# Refining a helical minibinder against a plant TIR domain

The starting design is a helical minibinder of 63 residues with no settled position on its target, a TIR domain-containing protein from rosids. Its placement is too uncertain for any side chain to be assigned a partner. All structures and binding outcomes here are computed predictions, and none comes from an assay.

Target sequence: MTPPSIKYDVFLSFRGEDTRNNFTSHLHKALIDKQIETFFDHNINKGDEITPALRKAIEESRISVVIFSEHYASSTWCLDELVHILECMKHYTQKVIPVFHNIDPSVIRNRTGVIADAFKKHEYRYKDSVDQVQRWKDALKEAANLAGFFSSFSKCESEIIQQIVEYILKILNDRSPSDNSNLVGTESKIK

Starting binder sequence: QEYRFLTEAEAEQYAFQYAAMQIFFSPEKQQEKKKIMREEFKKLGIKESEVEAAAEKIKKELQ

Each candidate is made from, and compared with, the parent sequence, meaning the best design so far. Replacements are always in the binder, and every residue numbered 100 or above belongs to the target.

## The first helix

The first candidate carries Q17N, which shortens an amide side chain in helix 1 by one methylene group. Q17 has no reliable contacts in the starting model. The replacement is predicted to weaken binding and is dropped. The binder's position remains uncertain, so no contact explains the loss.

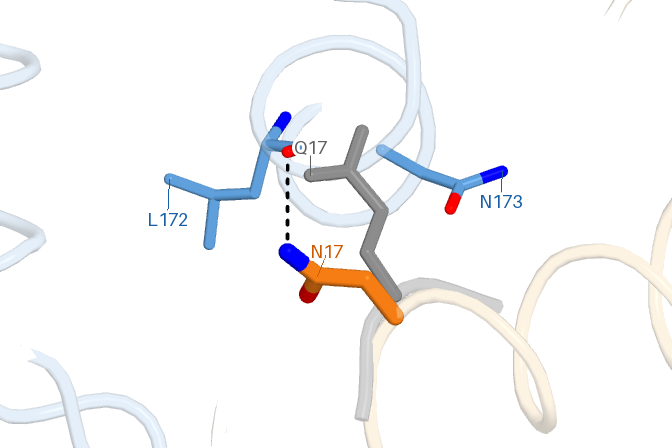
Q17N near target L172 and N173, with the parent binder laid onto the candidate's pose, the old side chain in gray, the new one in orange and target residues in blue. Here and below, any dashes link polar atoms that lie close in one sampled model; the text counts only contacts that most of the models share.

The next candidate pairs E10W in helix 1 with I36V in helix 2, exchanging an acid for a large aromatic ring and trimming a branched side chain. Neither original residue has a defined partner. The modelled interaction gets weaker. No dependable pose emerges, and the two effects cannot be separated.

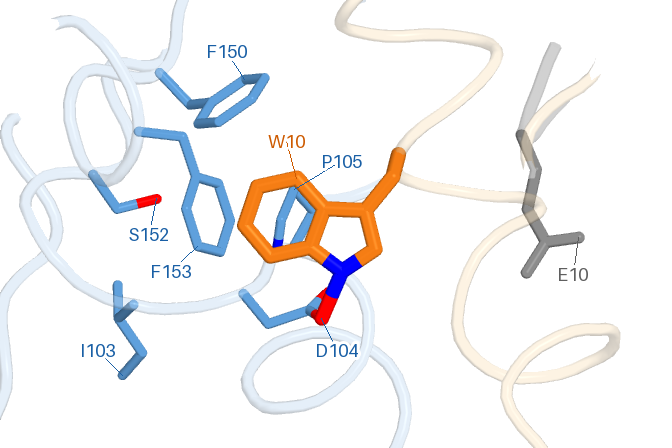
E10W with target residues including D104, P105, F150 and F153, the parent binder overlaid on the candidate's pose.

Y14L puts an aliphatic side chain in place of a helix 1 tyrosine whose contacts are unknown. This is predicted to be deleterious. Leucine lacks both the ring and the hydroxyl, but with the binder still unplaced it is unclear whether either matters.

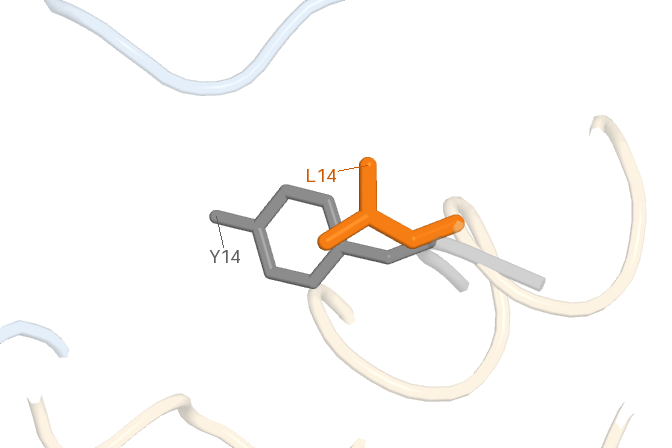
Y14L with the parent binder overlaid on the candidate's pose and no target residue close enough to draw.

Two positions along, F16Q turns a hydrophobic ring, also without an assigned partner, into a polar amide. Binding is predicted to weaken. Losing nonpolar surface is a possible cause, although the model is too uncertain to show it. The starting design remains the parent sequence.

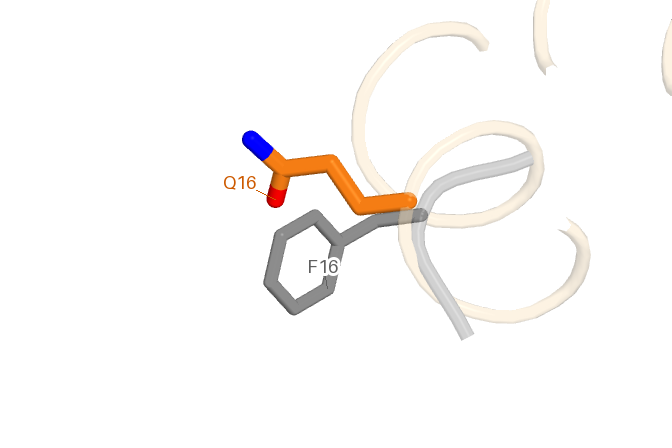
F16Q with the parent binder superimposed on the candidate's pose and no target residue within drawing range.

## The connecting loop and its flanking helices

F25E introduces a negative charge into the loop between helices 1 and 2, where F25 has no established contact. The replacement is predicted to be neutral. E25 lies against target Q163 and forms a hydrogen bond with it, yet the candidate is not carried forward. A plausible new contact does not by itself make a better design.

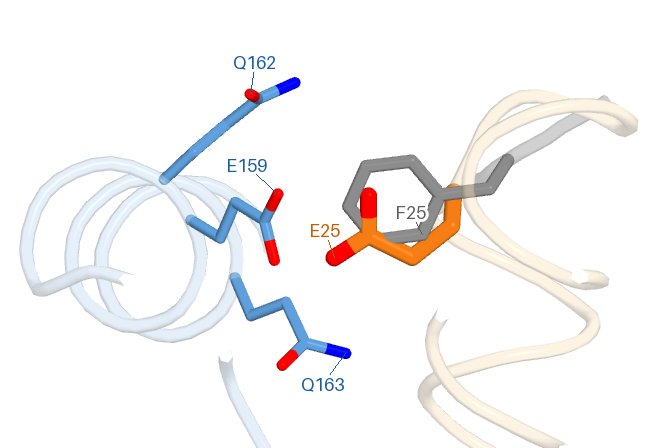
F25E beside target E159, Q162 and Q163.

In helix 2, L44N swaps a leucine with no known partner for a polar residue of similar size. The modelled interaction gets weaker, and the pose stays unresolved. Asparagine is less hydrophobic than leucine and less favorable in a helix, and either property might contribute.

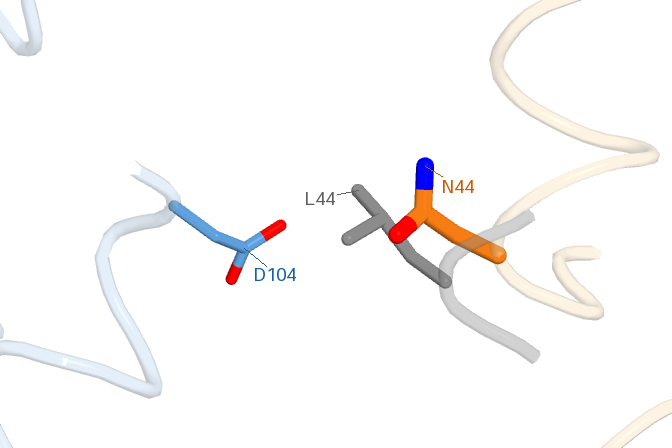
L44N shown with target D104.

One turn earlier, E40W puts a bulky indole in place of a glutamate whose surroundings on the target are undefined. Predicted binding is essentially unchanged, so the parent sequence stands. The added aromatic surface does not settle the binder at any site.

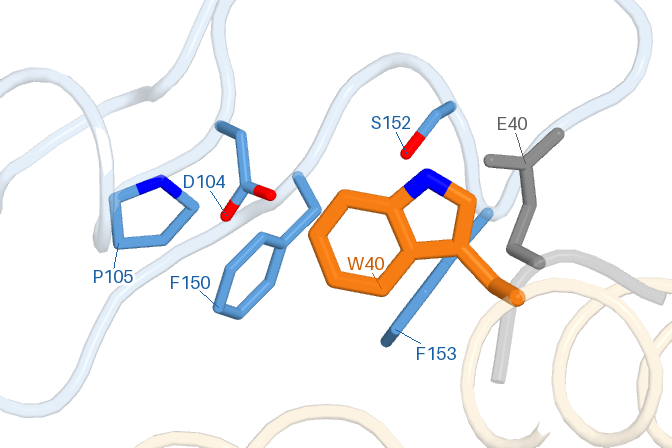
E40W with target D104, P105, F150, S152 and F153.

Q17W brings the same large ring to helix 1, replacing the glutamine that still has no assignable contacts. It is predicted to be deleterious. The complex remains too poorly defined to supply a structural reason.

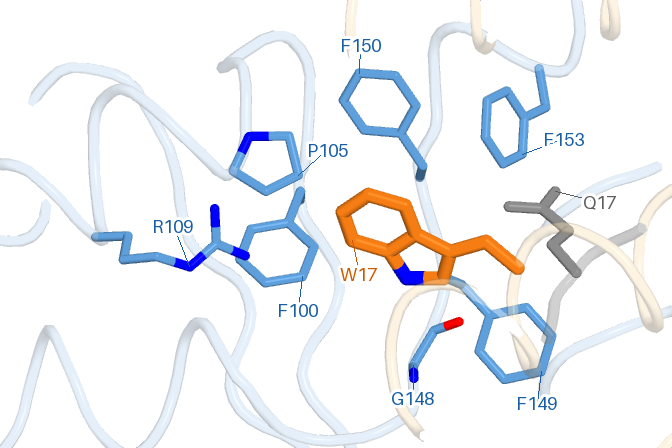
Q17W among target residues including F100, R109, F149, F150 and F153.

Another candidate combines R4N, which removes a positive charge from the N-terminal loop, with E40K, which reverses a charge in helix 2. Neither R4 nor E40 has a reliable partner beforehand. The pair is predicted to weaken binding. There is no trustworthy pose afterward either, and neither replacement can be singled out.

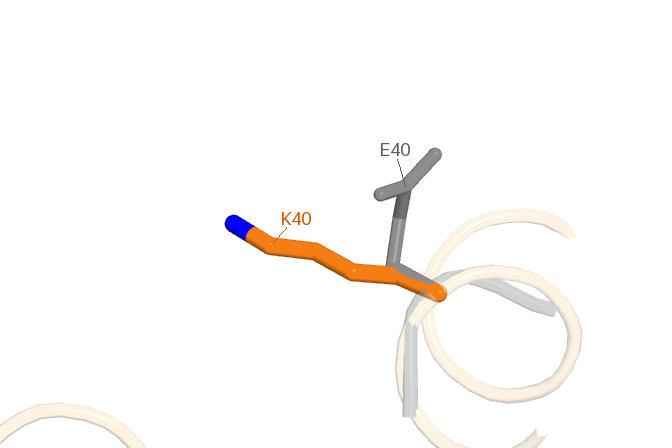
E40K with the parent binder laid onto the candidate's pose and no target residue near enough to show.

F24L and F25H together replace the adjacent phenylalanines where helix 1 runs into the loop, both without defined contacts. The modelled interaction becomes weaker. The candidate has no settled placement to explain why, and the parent sequence is still the starting design.

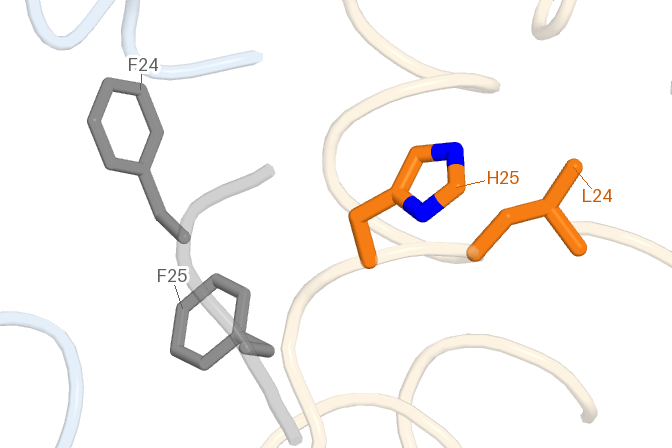
F24L and F25H with the parent binder overlaid on the candidate's pose and no target residue in range.

## The second helix and the loop before it

K33N replaces a long, positively charged side chain in helix 2 with a short, neutral amide. K33 has no identifiable partner. The replacement is predicted to strengthen binding greatly, and this candidate becomes the parent sequence.

The binder now adopts a defined pose, in which N33 forms hydrogen bonds to target E159 and to the backbone of target K155. Asparagine can both donate and accept hydrogen bonds, and it has little flexibility to lose on binding. It probably fits close to the target backbone, where lysine may be too long or may be repelled by K155. Charge alone would suggest lysine as a partner for E159, but geometry appears to matter more.

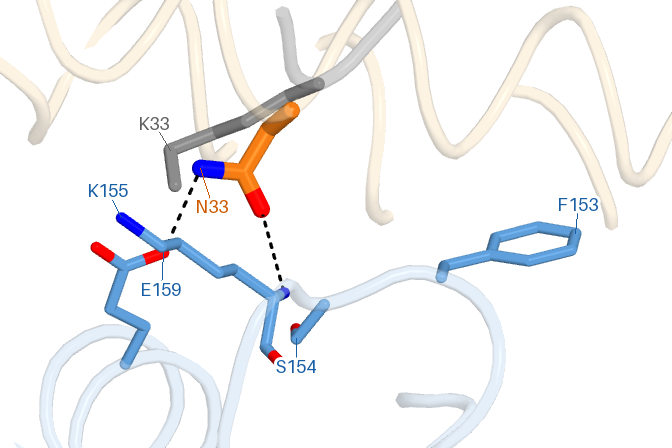
K33N with target F153, S154, K155 and E159.

On this background, F25L and M37L are made together. In the loop, F25 rests against target E159, Q162 and Q163, while M37 in helix 2 touches target F153. The pair is predicted to be beneficial, and both leucines join N33 in the parent sequence.

Each leucine keeps its predecessor's partners, and the contacts that change lie elsewhere. Binder A9 now meets target N145, binder E10 forms a salt bridge with target R109, and the backbone of binder M21 hydrogen bonds to target Q163. A hydrogen bond from binder Q17 to target S154 is lost. The more compact side chains may let helix 1 settle better against the target, although neither replacement can take the credit alone.

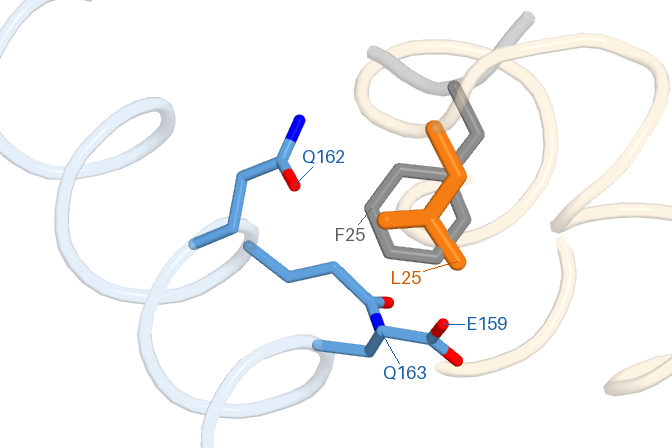
F25L beside target E159, Q162 and Q163.

The following candidate carries A9S and N33K. The first adds a hydroxyl to the helix 1 alanine that touches target N145. The second restores lysine where asparagine bonds to target E159 and the K155 backbone. The modelled interaction gets much weaker, and the candidate is discarded.

The binder loses its defined pose. N33K is the likelier cause, because the opposite replacement was enough to establish a pose, but a contribution from A9S cannot be excluded.

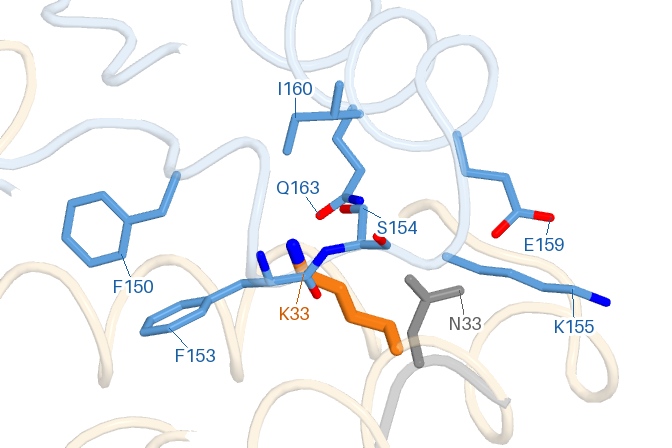
N33K with the candidate laid onto the parent's pose, among target residues including F153, S154, K155 and E159.

## The middle of the first helix and the C-terminus

Q17N is now made in the parent sequence containing L25, N33 and L37. Here Q17 lies against target F149 and F153, and it hydrogen bonds to target Q163 and the F150 backbone. The replacement is predicted to strengthen binding and is carried forward.

N17 hydrogen bonds to the backbone of both G148 and F150 in the target and nestles against F150 and F153. It gives up the contacts with F149 and Q163, and binder L25 no longer touches target E159. The shorter amide plausibly matches the exposed backbone of this target loop better. The same replacement is predicted to be deleterious in the starting design, which suggests that it helps only once other residues hold helix 1 in place.

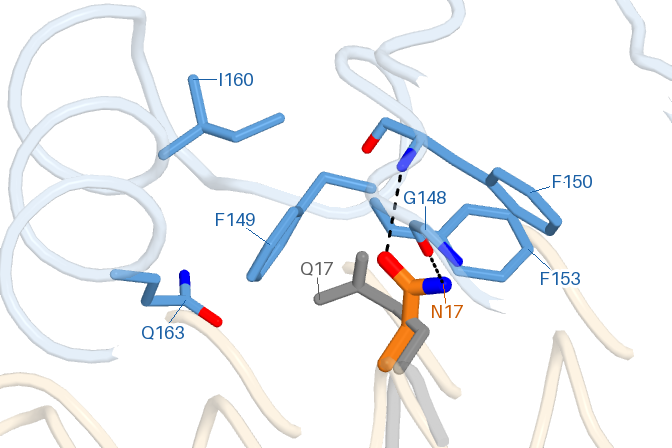
Q17N with target residues including G148, F149, F150, F153 and Q163.

At the binder's C-terminus, Q63M substitutes a nonpolar side chain for a glutamine that only grazes target K170. The change is predicted to be neutral, and Q63 stays. Methionine makes similarly marginal contact with K170, probably too little for its chemistry to matter. Elsewhere, binder E32 comes close to the like charge of target E159, with no evident net effect.

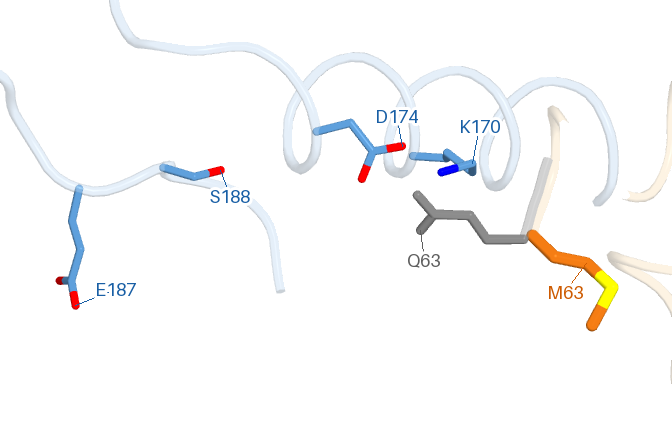
Q63M with target K170, D174, E187 and S188.

N17I places a branched hydrocarbon where asparagine bonds to the backbone of target G148 and F150 and touches F150 and F153. Binding is predicted to weaken sharply, so N17 is retained.

The binder can no longer be placed reliably. The nearby phenylalanines might seem to invite a hydrophobic residue, but the isoleucine side chain cannot form the backbone hydrogen bonds that glutamine and asparagine provide in the docked designs. It would probably cover polar groups without satisfying them, and its branching may also crowd the loop.

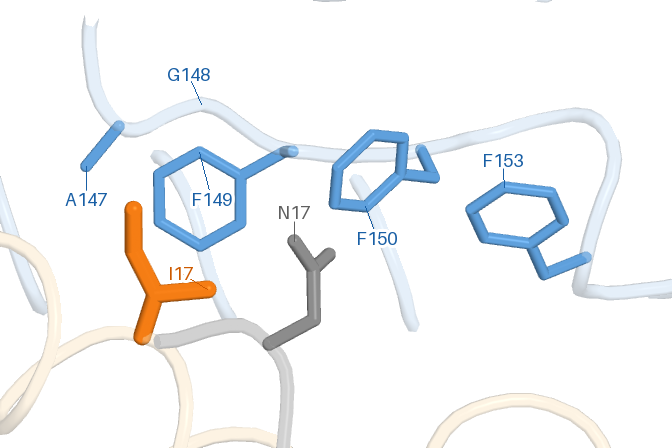
N17I with target A147, G148, F149, F150 and F153.

## The whole interface

The best design carries Q17N, F25L, K33N and M37L. It is predicted to bind far more strongly than the starting design, and its interface is modelled with confidence.

Final binder sequence: QEYRFLTEAEAEQYAFNYAAMQIFLSPEKQQENKKILREEFKKLGIKESEVEAAAEKIKKELQ

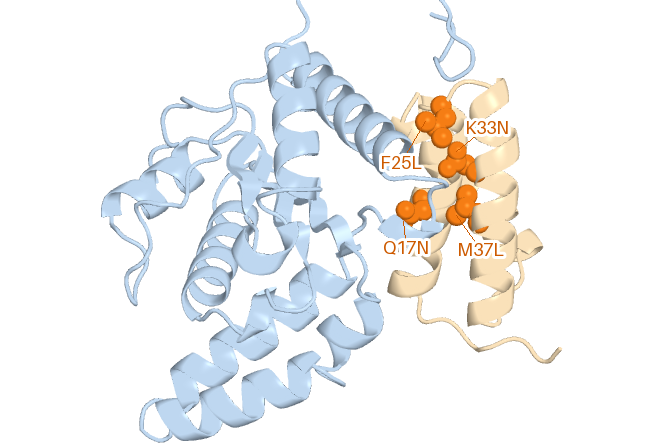
The final complex, with the target in pale blue, the binder in pale orange and the side chains that differ from the start as orange spheres.

The predictions favor a binder that meets the target's exposed loop backbone with short amide side chains. The best-supported positions are N33, which engages target K155 and E159, and, once the binder is docked, N17, which engages target G148 and F150.

Around these polar anchors, the models favor nonpolar cover for the target's aromatic residues. Binder Y14, I36, L37, F41 and L44 gather around target F153, with Y14 also reaching F150, while binder F16 and A20 cover target F149. Binder F24 and L25 lie along the target helix bearing Q163. The leucines at 25 and 37 are supported only as a pair. Further polar contacts join binder E10 and Q13 to target R109, binder K29 to target Q162, and binder E32 to target K155, although no candidate isolates their contributions.

The predictions argue most strongly against lysine at 33 and isoleucine at 17. They also disfavor tryptophan at 17, leucine at 14 and polar amides at 16 and 44, though that evidence comes from designs without a settled pose. What they favor for this target is a hydrophobic face spanning two helices, with small hydrogen-bonding side chains at 17 and 33 where that face meets the target's backbone.